# A helical minibinder against a cyanobacterial nucleotidyltransferase domain

The starting design is a 93-residue helical minibinder that lays its second and third helices against a polymerase beta nucleotidyltransferase domain-containing protein from Cyanophyceae.

Target: MQSYILGARAREKVQLAQLKQRQNQGLEIAKQAAKLLRQEFGATRVILFGSMLKPHIHKNSDIDLAVWNLPKSDYFQAVGKLQGLSEFEIDLIEPDKAPAYIIEAIAQGIEI

Starting design: EEKIEELERLLDELIEAAKKDPDRFWRIARRNRKKLIKYYKESVKDERIQLLISLIFALFQFFRRFRGHPRGREKEFEEGLEEIEERFKKILQ

The binder's Y40, L51, L55, F57, A58 and R87 rest on a target helix running through F76, Q77, G80, K81 and Q83. Alongside, the binder's R33, Q61, R64 and R65 form hydrogen bonds and salt bridges, mostly with the target's loop and strand from E87 to L92.

Nothing here is measured in a lab: structures are modelled, and each outcome is a computed judgment of the interface. Every mutant is built on the incumbent, the best design so far, and compared with it. Mutations always name binder residues.

## Helix 3 and the target's strand

What happens with S54M+R65V? The mutant comes out far behind in the prediction, with no reliable binding pose. In the incumbent, S54 grazes the target's F76, Q77, V79 and G80, while R65 pairs with the target's D91 and hydrogen-bonds to Y75 and the L92 backbone. Methionine may crowd a tight spot, and valine cannot make arginine's side-chain bonds, but the effects cannot be separated.

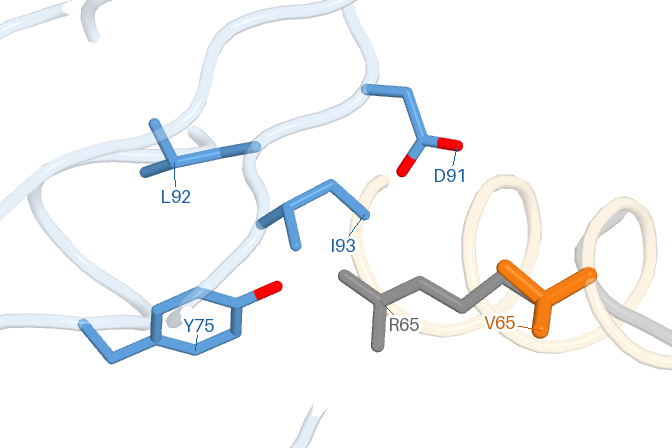
R65V, laid onto the earlier design's pose, near the target's Y75, D91, L92 and I93, with the old side chain gray, the new one orange and target residues blue. Only one of the repeated predictions is pictured each time, with dashes for its possible hydrogen bonds; the text counts only contacts that most of the models share.

Can R65Y alone offer an alternative? It comes out behind in the prediction. Tyrosine packs on the target's P99 but gives up the bonds to Y75, D91 and L92. A ring contact seems poor compensation for a long, positive hydrogen-bond donor.

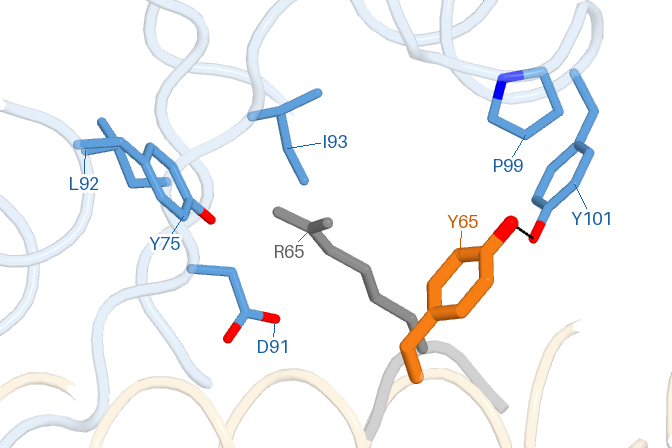
R65Y among the target's Y75, D91, L92, I93, P99 and Y101.

How much difference does G68A make, at the end of helix 3? The prediction puts it far ahead, and it becomes the incumbent. Neither glycine nor alanine touches the target steadily, though the binder's R65 now packs on the target's I93. Alanine favors a helix more than glycine does, so it may steady the segment that presents R65.

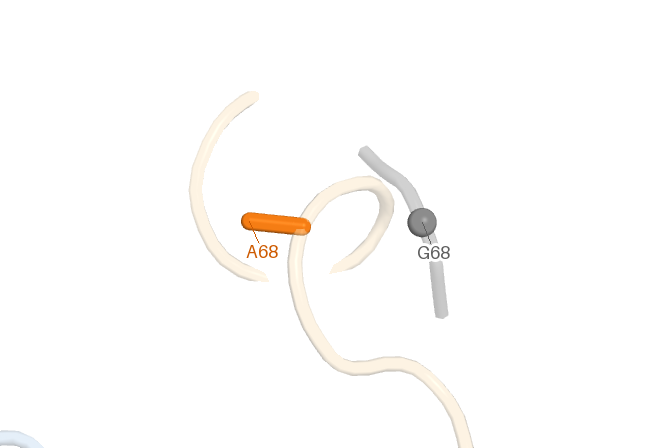
G68A, with no target residue close enough to be drawn.

And R33E+Q61Y? This pair comes out far behind, and the model cannot place it confidently. R33, on helix 2, had bonded to the backbone of the target's E87 and F88 and formed a salt bridge with E89, a patch likely to repel glutamate. Q61 had bonded to the target's Y75 and L92 backbone while touching V79 and D91, where a rigid ring may not fit. Either mutation could be responsible.

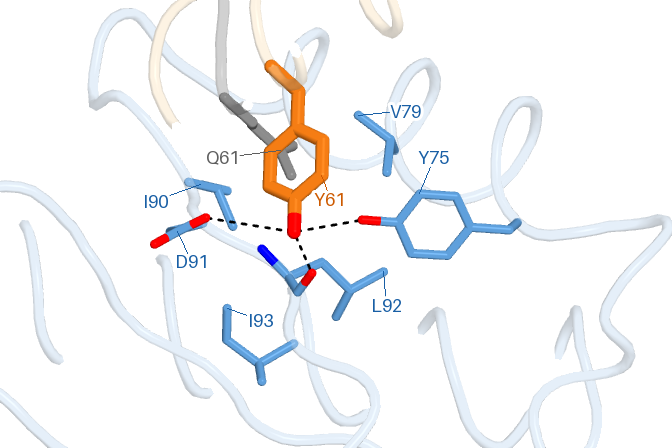
Q61Y beside the target's Y75, V79 and strand residues I90 to I93.

## Helix 4

What does E76L do? It comes out level in the prediction, so the incumbent stays. The glutamate only brushes the target's K97, and leucine finds no steady partner. The binder's R73 picks up packing on the target's Y101, without evident benefit.

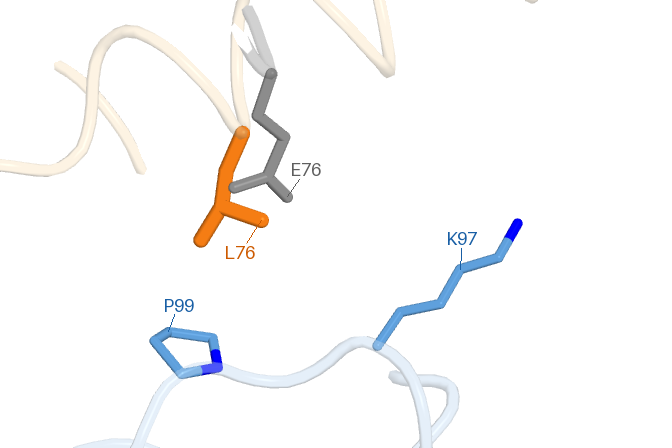
E76L near the target's K97 and P99.

Does trimming a side chain with I91V matter? The prediction is about even. Neither residue holds a contact with the target, and the binder seems to tolerate one carbon fewer here.

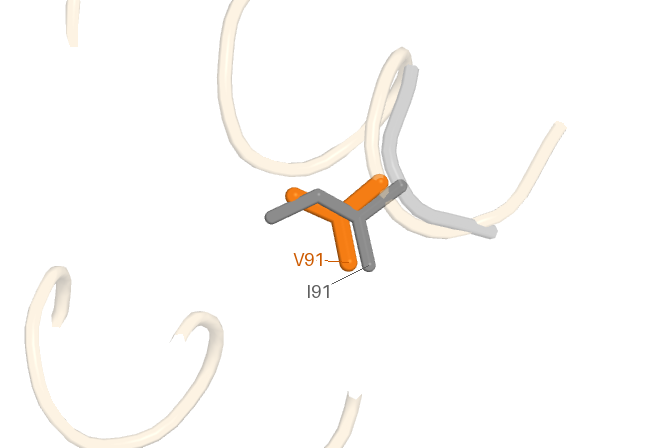
I91V, with no target residue within drawing range.

## Along the target's strand and helix

How does the design respond to R65D? The mutant comes out far behind in the prediction. Arginine's bonds to the target's Y75 and L92 vanish, as does its packing on I93, and aspartate puts a negative charge beside the target's D91. The binder's K41 gains a contact with the target's G84, but R33 loses its salt bridge to E89 and K34 leaves E87. Repulsion plausibly compounds the lost bonds and shifts the pose.

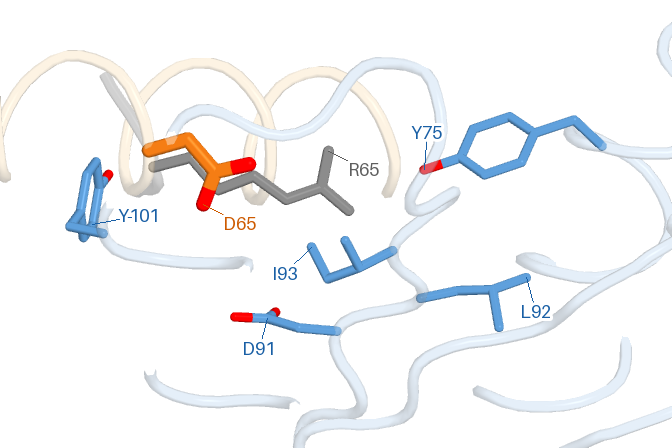
R65D near the target's Y75, D91, L92, I93 and Y101.

What about Y40D, on helix 2? In the prediction it comes out behind. Tyrosine lies over the target's G80 and K81 and bonds to the K81 backbone, whereas aspartate hardly reaches K81 and G84. Other contacts rearrange: the binder's F57 finds the target's G80, and R64 gains a bond to the I90 backbone but loses its salt bridge to D62. Glycines leave an open patch on a helix, which a broad ring probably covers better than a short acid.

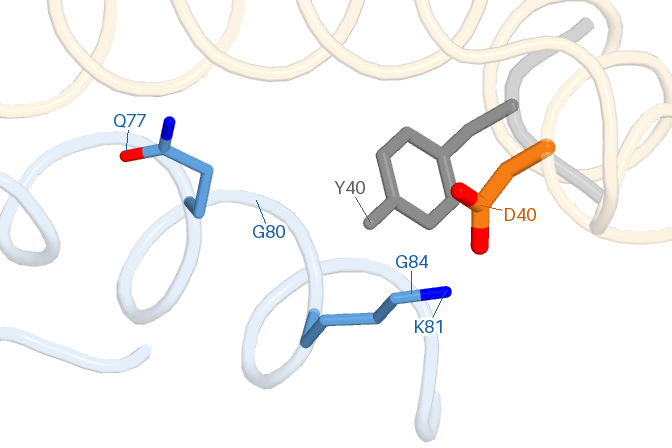
Y40D facing the target's Q77, G80, K81 and G84.

Where does L51M+K90E land? It comes out ahead in the prediction, and both mutations are carried forward. Methionine packs on the target's Q77, as leucine did, while position 90, on helix 4, has no steady target contact before or after. The binder's H69 even loses a hydrogen bond to the target's Y101. The contacts do not explain the gain, and neither mutation can claim it alone.

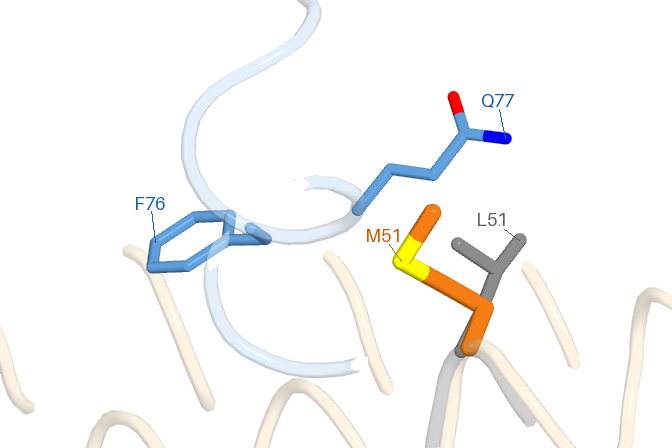
L51M beside the target's F76 and Q77.

## Around the target's P99 and the interface rim

What comes of R73W, on helix 4? The prediction places it ahead, making it the incumbent. Arginine packed on the target's P99 and hydrogen-bonded to Y101. Tryptophan does both and also reaches the target's I93, A98 and I102. Its broad ring appears to suit this largely nonpolar patch while still offering a hydrogen-bond donor.

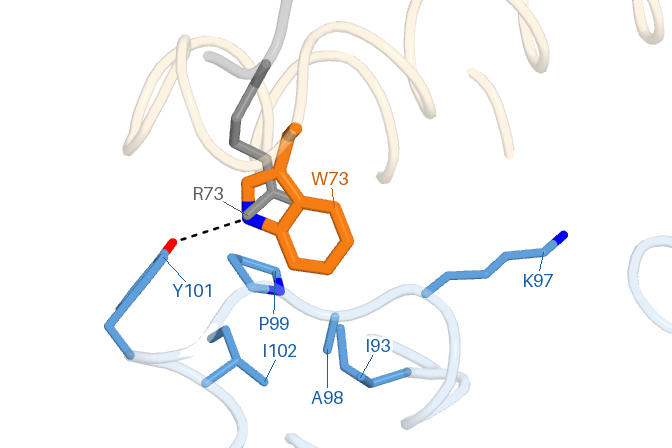
R73W among the target's I93, K97, A98, P99, Y101 and I102.

Is anything changed by K41R, on helix 2? It comes out level with the incumbent and is not kept. Lysine skims the target's G84, and arginine hydrogen-bonds to that residue's backbone. An exposed bond competes with water, which may be why it adds so little.

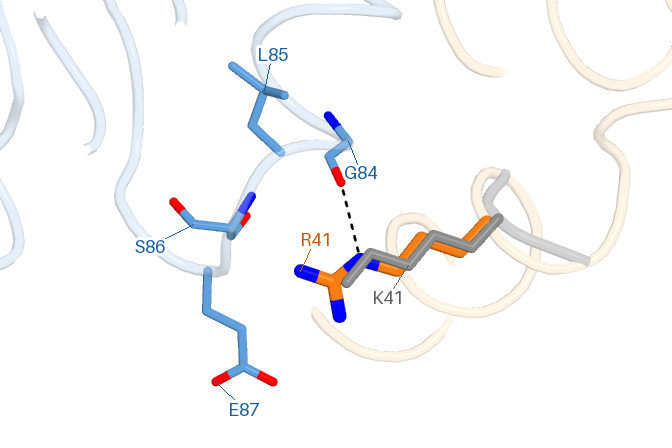
K41R next to the target's G84, L85, S86 and E87.

What about the opposite exchange on helix 3, R67K? The prediction shows no real difference. The charge is preserved, and neither side chain engages the target steadily.

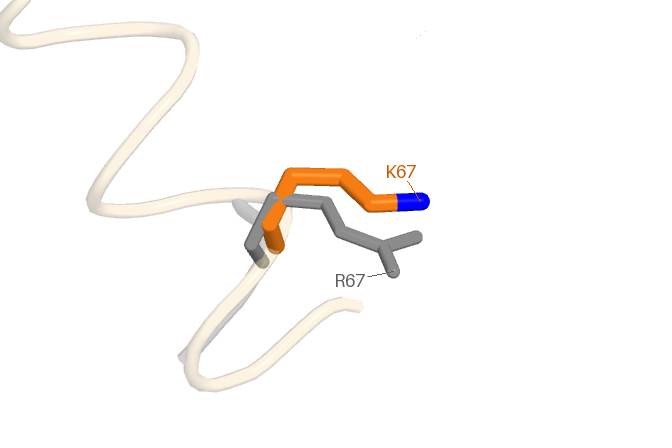
R67K, with no target residue near enough to show.

How does R65K+W73M fare? Together they come out behind in the prediction. Lysine keeps the salt bridge to the target's D91 and finds D64, Y101 and I102, but drops the contacts with Y75, L92 and I93. Methionine touches the target's P99 and Y101, without tryptophan's hydrogen bond or wider reach. The binder's K34 and I37 also leave the target's E87. Keeping a positive charge at one position and a nonpolar side chain at the other seems insufficient, though the cost of each is unknown.

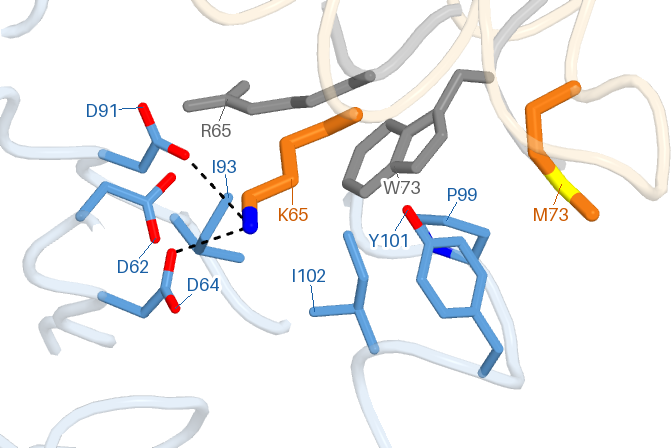
R65K+W73M with the target's D62, D64, D91, I93, P99, Y101 and I102.

And F57Y+W73L? This mutant comes out behind the incumbent. Tyrosine packs on the target's Q83 just as phenylalanine did, while leucine keeps only the packing on P99 and Y101. New salt bridges form to the target's D91 and K97, but the binder's R33 loses its backbone bonds to the target's E87 and F88. The result fits a preference for tryptophan at 73, although F57Y may contribute.

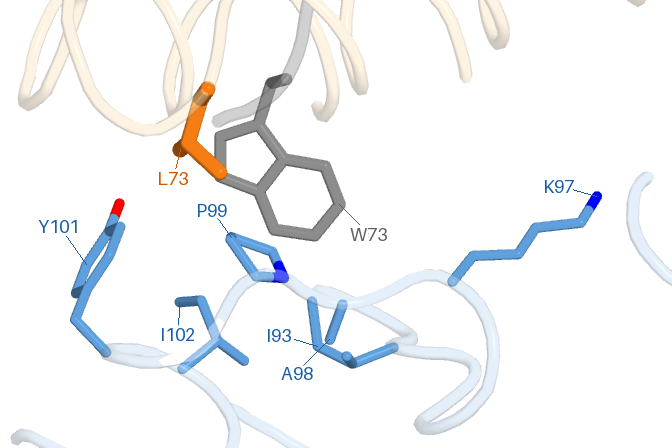
W73L beside the target's I93, K97, A98, P99, Y101 and I102.

## Near the target's F76 and the ends of helix 3

What follows from F62T? It comes out about even in the prediction, leaving the incumbent in place. Phenylalanine packs on the target's Y75 and F76, and threonine holds neither. Perhaps the binder's other contacts with F76 are enough.

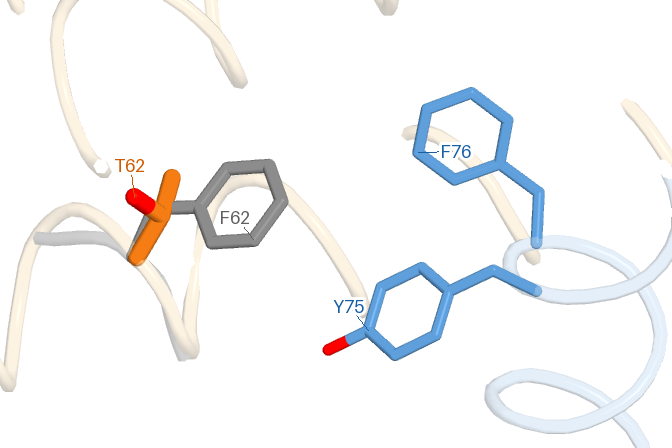
F62T near the target's Y75 and F76.

Does E47P make a difference? The mutant is predicted to be level. Neither residue has a steady target contact. Proline disrupts the middle of a helix but is often tolerated near its start, where this position lies.

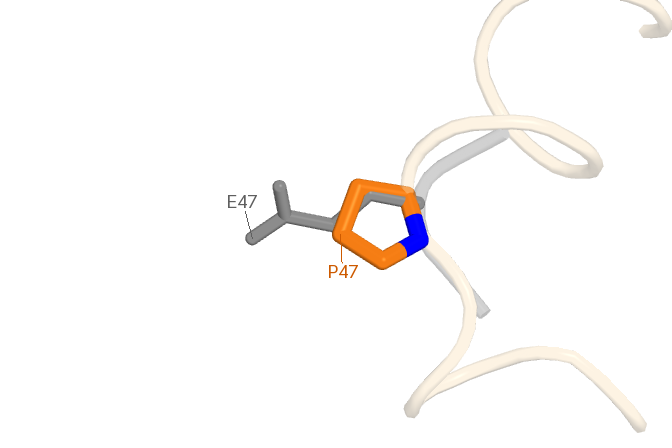
E47P, with no target residue close enough to appear.

How does F62I compare? It ties with the incumbent, more or less. Isoleucine gives up the packing on the target's Y75 and F76, while the binder's E76 comes to touch the target's K97. With threonine behaving similarly, the ring at 62 looks dispensable.

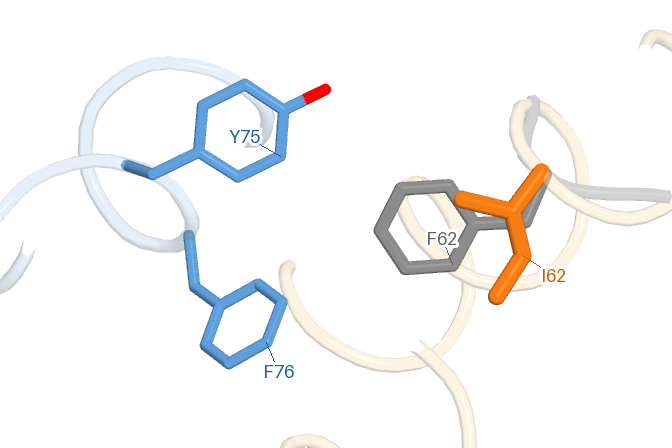
F62I beside the target's Y75 and F76.

What does E83F bring to helix 4? The prediction hardly moves. Glutamate already packs on the target's F76, and phenylalanine does likewise, so an aromatic partner offers no apparent advantage here.

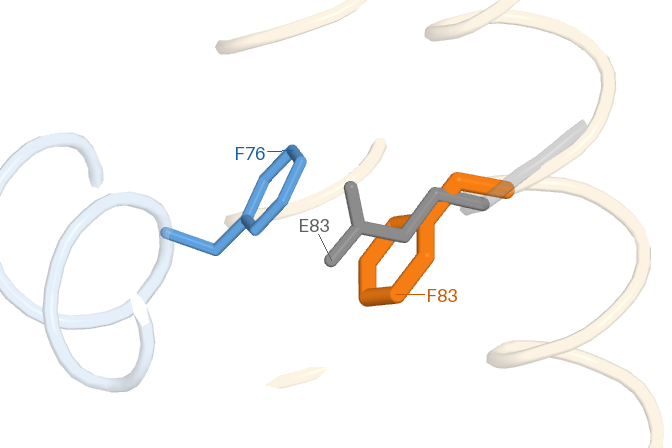
E83F next to the target's F76.

What happens with H69E, in the loop after helix 3? It comes out level in the prediction and is not adopted. Both side chains pack on the target's Y101, suggesting that this contact needs no ring.

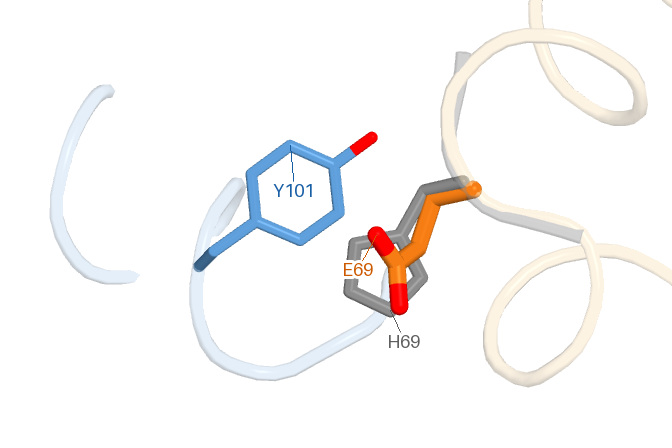
H69E beside the target's Y101.

## The whole interface

The best design carries L51M+G68A+R73W+K90E. It comes out far ahead of the start in the prediction, with a confidently modelled interface.

Final design: EEKIEELERLLDELIEAAKKDPDRFWRIARRNRKKLIKYYKESVKDERIQMLISLIFALFQFFRRFRAHPRGWEKEFEEGLEEIEERFKEILQ

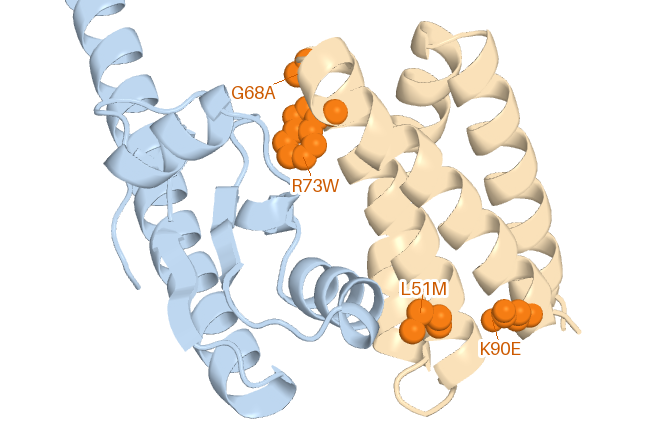
The final complex, with the target pale blue, the binder pale orange and the side chains that differ from the start as orange spheres.

What does this target want from a binder? Along its acidic loop and strand, the predictions favor positive charges and hydrogen-bond donors. Arginine at binder position 65 has the clearest support, linking the target's Y75, D91, L92 and I93. The binder's R33, Q61 and R64 extend that network, though none is tested alone.

On either side, the predictions favor broad rings: tyrosine at 40 over the target's G80 and K81, and tryptophan at 73 on the patch around P99. They also favor alanine over glycine at 68, probably for helix support. The binder's M51, L55, F57 and A58 supply nonpolar packing on the target's helix, although methionine's advantage is seen only together with K90E.

The predictions argue against an acid facing the target's D91, a short acid at 40 and, less certainly, smaller side chains at 73. Binder positions 41, 47, 62, 67, 69, 76, 83 and 91 accept the substitutions tried, with little predicted gain or loss.